Engineer: The target is the thioesterase (YiiD_Cterm) from Planctomycetes bacterium Pla133: MSLYPPYLLGGVRMVAVATDLRGCRVRVRHGLLNRNLNGTVFGGTLYSAADPIYAVLFWQIFAREGRAVRVWTRSASVRFRAPVTTSIEYDFHIDDDVVDRARSALDARGKFEQALHVAGVAPDGKVCVEIETVVHLAAR

The starting minibinder is: DRRQRIAQTRLLASIIMFLQEQAREDGDEDARRASGELLPQLIDVLEDDDEEVRATAASELAAIASQ

This is the structural model for those sequences.
């Protein structure tokens, strides 16, 4: 089986998936989060765990509607907000209005692009890391 | 690019396996239905233009079938 490093290095697990594909929840363990703590690098492993999620959700939302789309992450940024001393969870969600706008843009112009945000949150509710990704969709 | 498509293919397979496990453990009919709708999408990746993407899909499908 081919391996995606963040999911197979023991640090990243899927913990919930909405059956309408509007969201999912991913847990990342603390030890993995400490790897890239230098003054110029922000959580490459945390980013890698999050990177494909929104793209795949959009891909499958529109596949369910019979629409073939190409998807990819155009860019992303990561911010550390607090020391991470426990596991964290990302809770990905795509609002219905975003899906509606994407559908309209795909119908009108054959493409759609959206900045989407997710936060890595500790069990006590503290936001430890924030990620913004720009996802691009193109009609096939 | 092919790296993103490989990551996307592996993630799609992981979602399918997660939903299949939920269907088995909890009797979750919605999860069973959702995984059944996603599986053809993974099968379609067998027609990707890139050899490595196709091989990833084949490997993931074999893992799902052995579950």
């Amino acid at each position: 089986m081919s391996l995606y490093p963040p999911y197979l290095l023991g640090g990243v697990r899927m913990v919930a998936v909405a059956t309408d594909l509007r969201g999912c929840r991913v847990r990342v363990r603390h030890g993995l989060l400490n790897r890239n703590l230098n003054g110029t690098v922000f959580g490459g492993t945390l980013y890698s765990a999050a990177d494909p999620i929104y793209a795949v959700l959009f891909w499958q939302i529109f596949a369910r509607e019979g629409r073939a789309v190409r998807v990819w992450t155009r860019s992303a940024s990561v911010r550390f907000r607090a020391p991470v001393t426990t596991s964290i969870e990302y809770d990905f969600h795509i609002d219905d209005d975003v899906v509606d706008r994407a559908r309209s843009a795909l119908d009108a112009r054959g493409k759609f692009e959206q900045a989407l945000h997710v936060a890595g949150v500790a069990p006590d509710g503290k936001v430890c890391v924030e990620i913004e990704t720009v996802v691009h969709l193109a009609a096939r | 690019d092919r790296r993103q498509r490989i990551a996307q293919t592996r993630l799609l397979a992981s979602i399918i396996m997660f939903l299949q496990e939920q269907a088995r453990e909890d009797g979750d009919e919605d999860a069973r239905r959702a995984s059944g709708e996603l599986l053809p999408q993974l099968i379609d990746v067998l027609e990707d233009d890139d050899e490595e993407v196709r091989a990833t899909a084949a490997s993931e499908l074999a893992a799902i079938a052995s579950q």

Analyst: All structures and binding effects here are computed predictions, and none has been checked by experiment.

Engineer: The first round mutates the binder with L11→A and F18→L in helix 1, Q41→I in helix 2 and E60→W in helix 3. What happens?

Analyst: Computed binding goes up sharply, making this the current lead. A11 keeps target V56 but gives up Y7, P52 and I53, while L18 covers the same target strand, M14 to V17, as phenylalanine did. I41 adds target W59 to its contacts with Q60 and A63, and W60 reaches target P6, where glutamate had no stable partner. A better nonpolar fit is plausible, but no single mutation can take the credit.

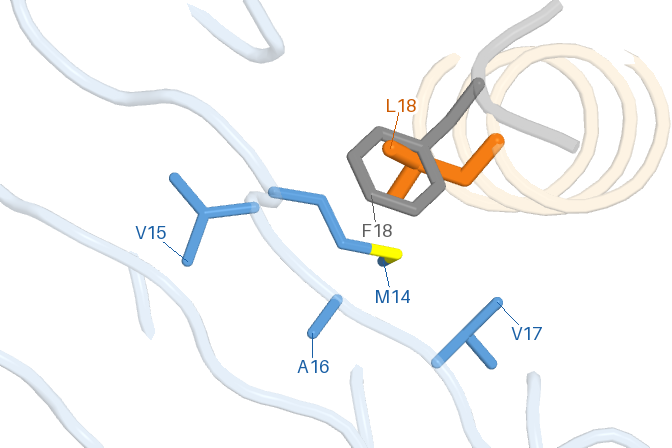
F18→L beside target M14, V15, A16 and V17, with the old side chain gray, the new one orange and target residues blue. In every panel, a dashed line is a polar contact in that particular model; the discussion ignores those that don't recur across predictions.

Engineer: What about Q8→I, R10→I and A11→M in helix 1, with W60→F?

Analyst: Computed binding goes down steeply, and no reliable complex emerges. In the lead, Q8 and A11 lie against target V56, R10 against L8 and W60 against P6. Isoleucine cannot make Q8's hydrogen bond to the target V71 backbone, and methionine may crowd the interface, but both explanations are guesses.

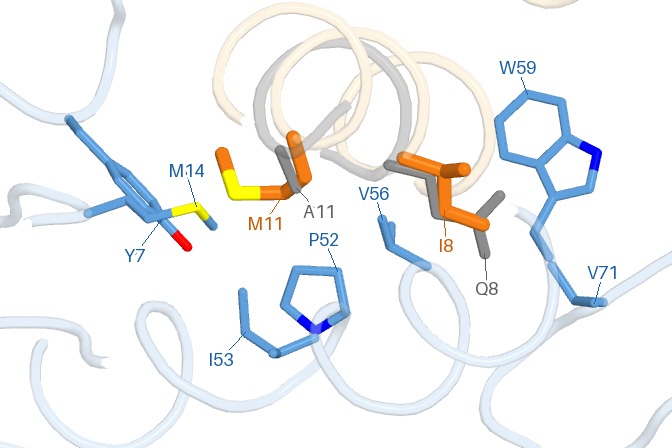
Q8→I and A11→M near target P52, I53, V56 and V71.

Engineer: Next come R10→L and, in helix 2, D30→N, A31→L and I41→R.

Analyst: These are expected to reduce affinity greatly. R41 keeps target Q60 but loses W59 and A63, suggesting that a long, charged side chain suits that patch poorly. L10 leaves target L8 and only grazes Y7, while N30 and L31 merely brush T19.

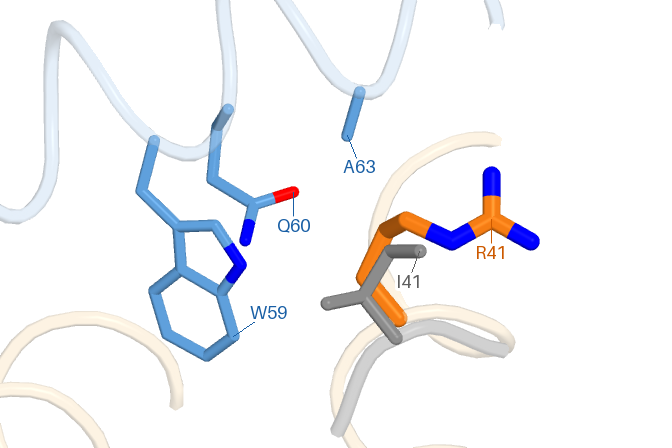
I41→R beside target W59, Q60 and A63.

Engineer: And A7→I and L18→Q in helix 1, with A34→Y and L38→T in helix 2?

Analyst: Computed binding goes down by a wide margin. I7 stays against target P52. Q18 hydrogen-bonds to the target V15 backbone, but puts a polar amide on a strand of nonpolar side chains, which may cost more than the bond returns. Y34 gains target L21, R64 and a hydrogen bond to Q60, while the shorter T38 withdraws from L21 and R64.

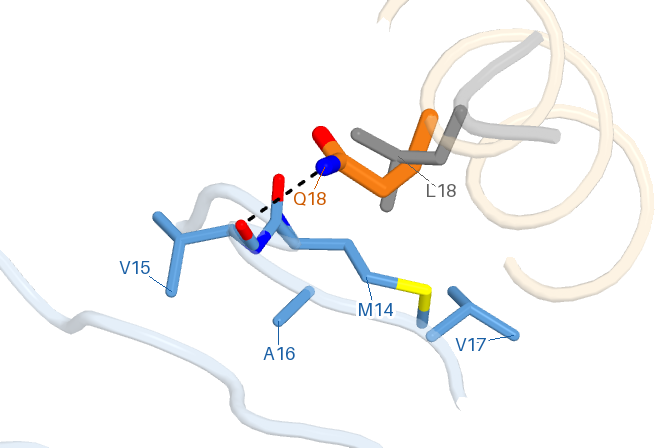
L18→Q beside target M14, V15, A16 and V17.

Engineer: How do Q4→S and L19→K in helix 1 fare with D30→A and I41→L?

Analyst: They are expected to reduce affinity severely, and the binder's placement becomes uncertain. Serine may be too short for Q4's hydrogen bond to the target T73 backbone, and lysine brings charge where L19 meets target V17 and T19. D30's contact with T19 and I41's with W59, Q60 and A63 are also at stake, so the cause is unresolved.

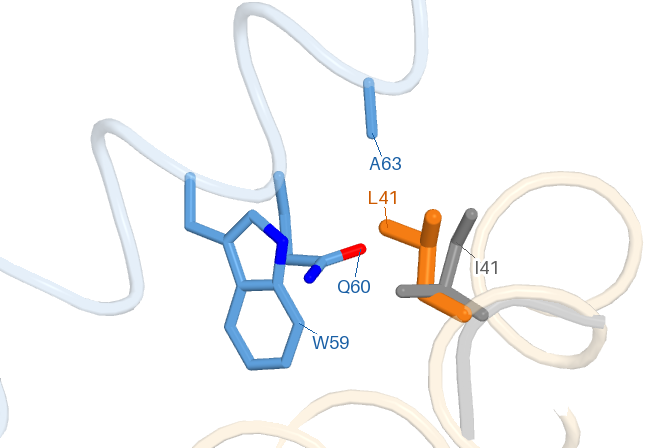
I41→L near target W59, Q60 and A63, with the variant laid onto the lead's pose.

Engineer: Suppose we take I15→L in helix 1, with A34→V, L38→T and W60→E.

Analyst: Computed binding is essentially unchanged, so the lead stays. L15 keeps target M14 and V17 and adds L21, and V34 settles against T19. T38 retains only target Q60, and E60 loses P6. Gains may offset losses, but neither L38 nor W60 looks indispensable.

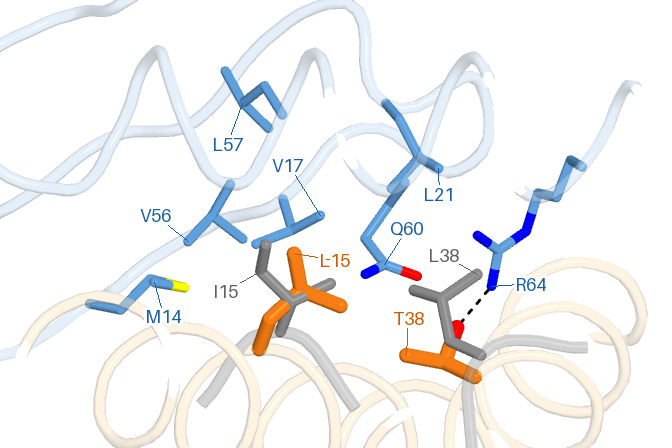
I15→L and L38→T near target M14, V17, L21, Q60 and R64.

Engineer: What follows from A11→V, S14→N and L18→I in helix 1, plus D30→L?

Analyst: Predicted affinity holds about level, leaving the lead in place. V11 extends from target V56 to L8, P52 and I53. N14 trades target M14 for L8, I18 loses V15 but keeps the rest of the strand, and L30 only skims T19. Modest nonpolar swaps at binder positions 11 and 18 appear tolerable.

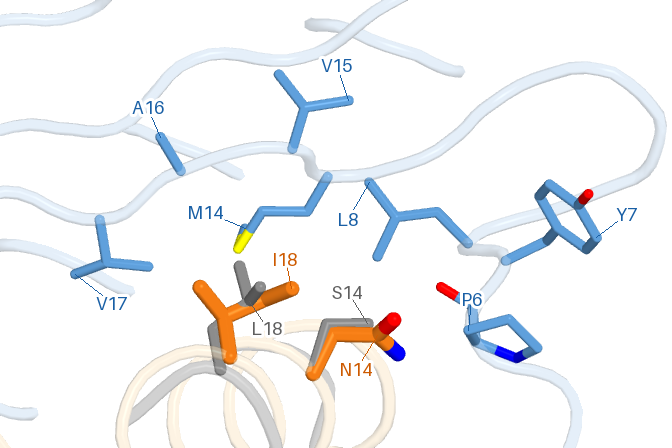
L18→I and S14→N near target L8, M14, V15, A16 and V17.

Engineer: Now L12→R, S14→A and Q22→R, all in helix 1, with I41→M.

Analyst: Computed binding goes down markedly. L12 lay against target W59 and Q60; arginine sits against V56 and W59, where its charge may be hard to accommodate. A14 keeps target M14, and M41 loses Q60. R22 gains a hydrogen bond to the target V17 backbone, which does not rescue the combination.

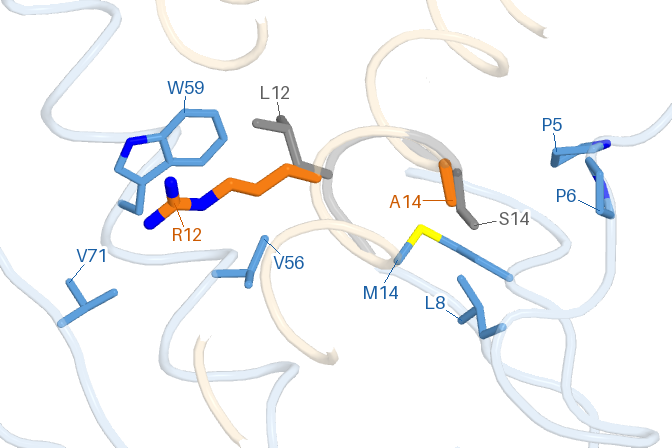
L12→R and S14→A near target M14, V56 and W59.

Engineer: What do A7→V, I15→Q, L18→W and A31→L do?

Analyst: They are expected to reduce affinity substantially, with no dependable docking arrangement. Glutamine makes a polar residue of I15, which rests against hydrophobic target M14 and V17, so it is a reasonable suspect. The others add bulk near target P52, the M14 to V17 strand and T19, and their effects cannot be separated.

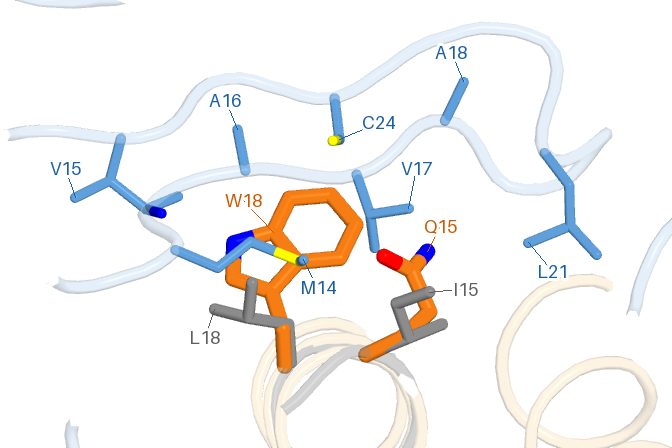
L18→W and I15→Q near target M14, V15, A16 and V17, with the variant laid onto the lead's pose.

Engineer: Consider Q4→S, L12→E, I15→V and L18→R, all along helix 1.

Analyst: The result is a large drop in computed binding. S4 loses target T73, E12 puts charge against V56 and W59, and V15 exchanges V17 for Q60. R18 hydrogen-bonds to the target V15 backbone but comes close to target R13, where the positive charges probably repel.

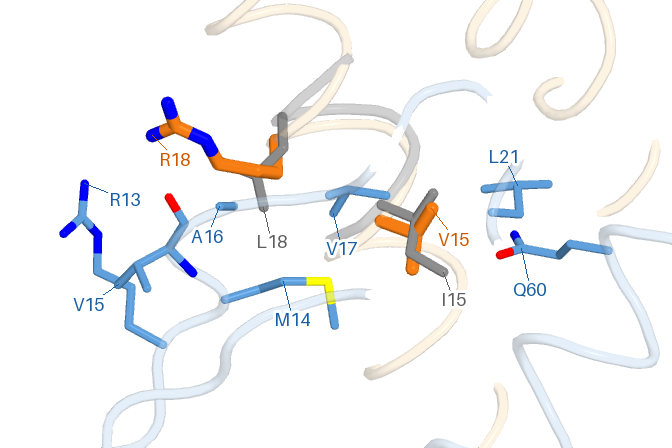
L18→R and I15→V near target R13, M14, V15, V17 and Q60.

Engineer: And Q8→N and L18→Q, with D28→A in a loop and V45→T in helix 2?

Analyst: Computed binding goes far down. The shorter N8 keeps target V56 but loses the hydrogen bond to V71. A28 and T45 give up faint contacts with target T19 and W59. Q18 again bonds to the target V15 backbone in a design that does poorly, hinting that nonpolar coverage matters more there.

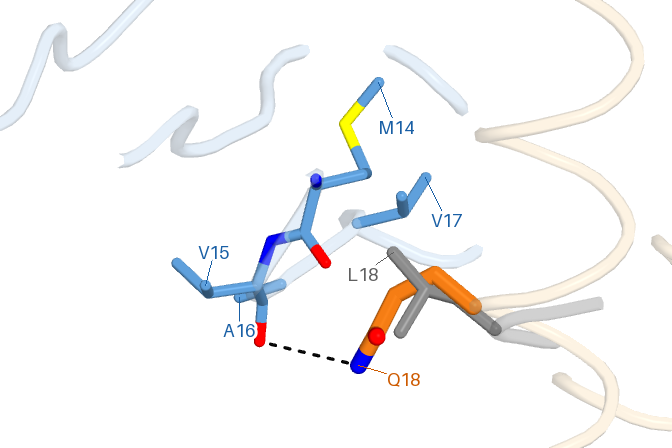
L18→Q against the target strand of M14, V15, A16 and V17.

Engineer: How about Q4→Y, R10→L, I15→F and I41→L?

Analyst: That set is expected to reduce affinity. Y4 still hydrogen-bonds to target T73 and adds D51, P52 and W72, while F15 reaches beyond M14 and V17 to C24, L57 and Q60. L10 swaps target L8 for Y7, and L41 keeps isoleucine's partners. Some peripheral contacts disappear, but the broader footprint does not readily explain the decline.

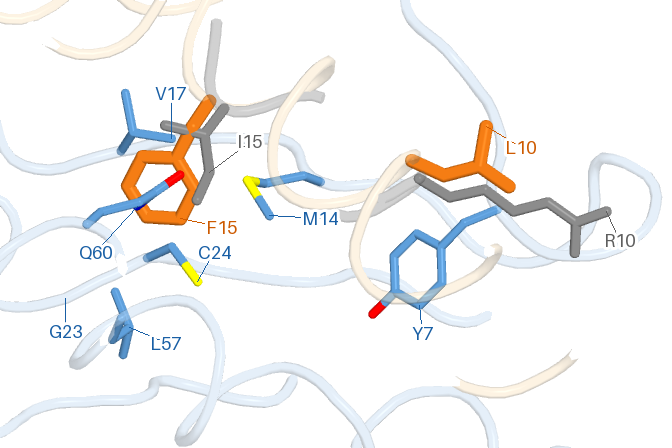
I15→F and R10→L near target Y7, M14, V17, C24, L57 and Q60.

Engineer: What happens with I15→L, Q22→K and I41→Q, plus S59→A in helix 3?

Analyst: They are expected to enhance affinity, and this becomes the current lead. L15 keeps target M14 and V17 and adds L57, perhaps fitting that hydrophobic patch better, although I15→L brought no net gain with other companions. Q41, the starting residue, keeps target Q60 and A63 but releases W59. K22 remains marginal and A59 has no lasting target contact. Q8's hydrogen bond to target V71 also disappears, so the contacts explain the gain only partly.

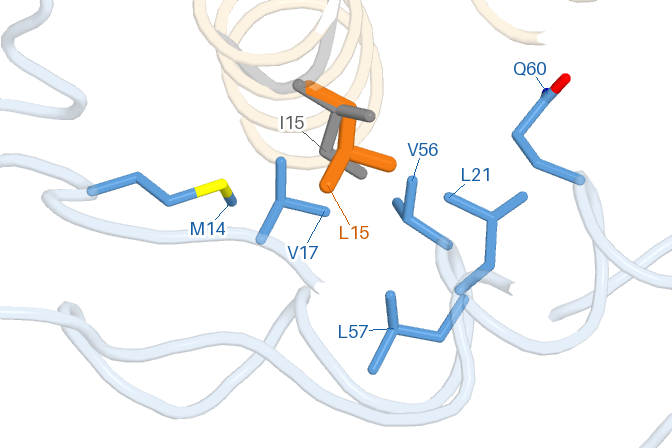
I15→L near target M14, V17, L21 and L57.

Engineer: From there, what about A11→E, L15→E, L18→I and A34→Q?

Analyst: Computed binding goes down drastically, leaving no trustworthy pose. The glutamates replace residues that face target V56, M14, V17 and L57, and burying charge there is the likeliest problem. Isoleucine at binder position 18 was tolerated earlier, and A34 hardly contacted target T19 and R64.

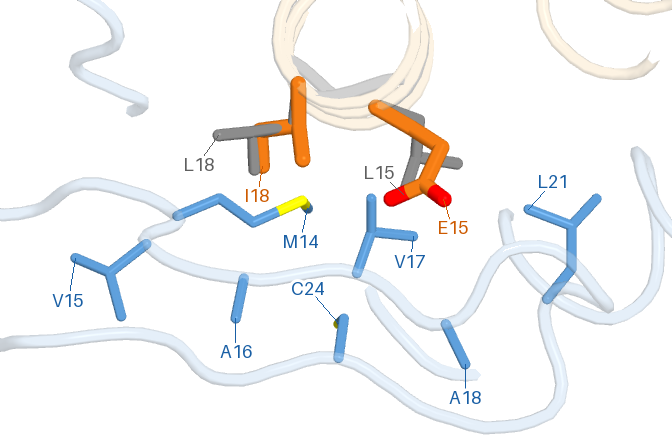
L18→I and L15→E near target M14, V15, A16 and V17, with the variant laid onto the lead's pose.

Engineer: Take M17→V, L18→W and K22→H in helix 1, with A63→Y in helix 3.

Analyst: Computed binding stays about the same, and the lead stands. W18 covers target M14 to V17 and hydrogen-bonds to the V15 backbone, so tryptophan can fit here, despite the earlier round that paired it with I15→Q. Binder V17 and Y63 both gain target P5, while H22 loses lysine's slight contacts and L15 loses L57.

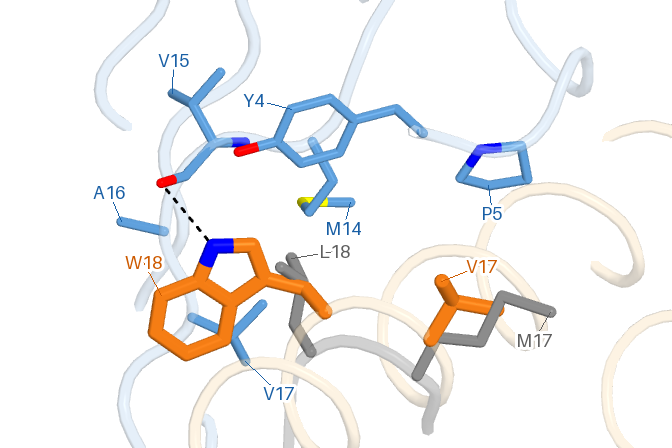
L18→W and M17→V near target P5, M14, V15, A16 and V17.

Engineer: And Q8→M, A11→M and R24→V in helix 1, with W60→L?

Analyst: Computed binding goes down. M8 keeps target V56, and M11 spreads from V56 to M14 and I53, possibly crowding the helix. L60 loses target P6, and position 24 stays clear of the target. The contacts do not single out a cause.

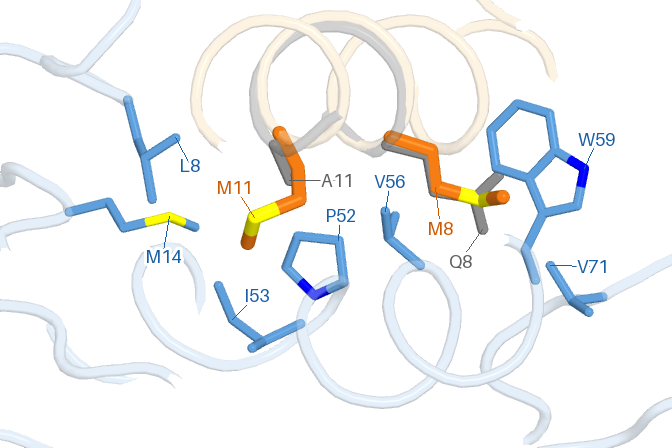
A11→M and Q8→M near target M14, I53 and V56.

Engineer: Which design comes out best overall?

Analyst: The lead from round thirteen, with a confidently modelled interface and far stronger predicted binding than the start. It carries L11→A, I15→L, F18→L, Q22→K, S59→A and E60→W: DRRQRIAQTRALASLIMLLQEKAREDGDEDARRASGELLPQLIDVLEDDDEEVRATAAAWLAAIASQ

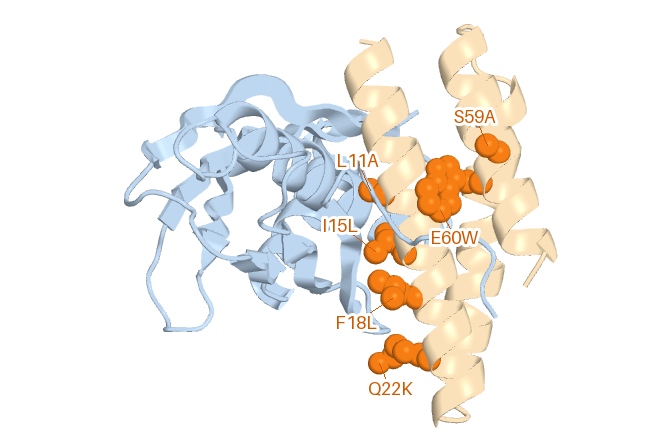
The whole final complex, with the target pale blue, the binder pale orange and side chains that differ from the start as orange spheres.

Engineer: What does this target want from a binder?

Analyst: The predictions favor a largely nonpolar face on helix 1, though every inference rests on combined mutations. Binder positions 15, 18 and 19 cover the target's M14 to V17 strand, and leucine suits all three, with isoleucine or tryptophan sometimes tolerated at 18. They favor leucine at 12 against target W59 and Q60, and small residues at 7 and 11 against P52 and V56. Glutamine is preferred at 4, bonding to the target T73 backbone, and at 8, against V56.

On helix 2, binder E37 forms a salt bridge with target R64, L38 meets L21 and Q60, and glutamine or isoleucine serves at 41. W60's contact with target P6 seems optional. The predictions disfavor charge at 11, 12, 15, 18, 19 and 41, glutamine at 15 or 18, and methionine at 11. Extra contacts or hydrogen bonds alone are no guarantee of stronger computed binding.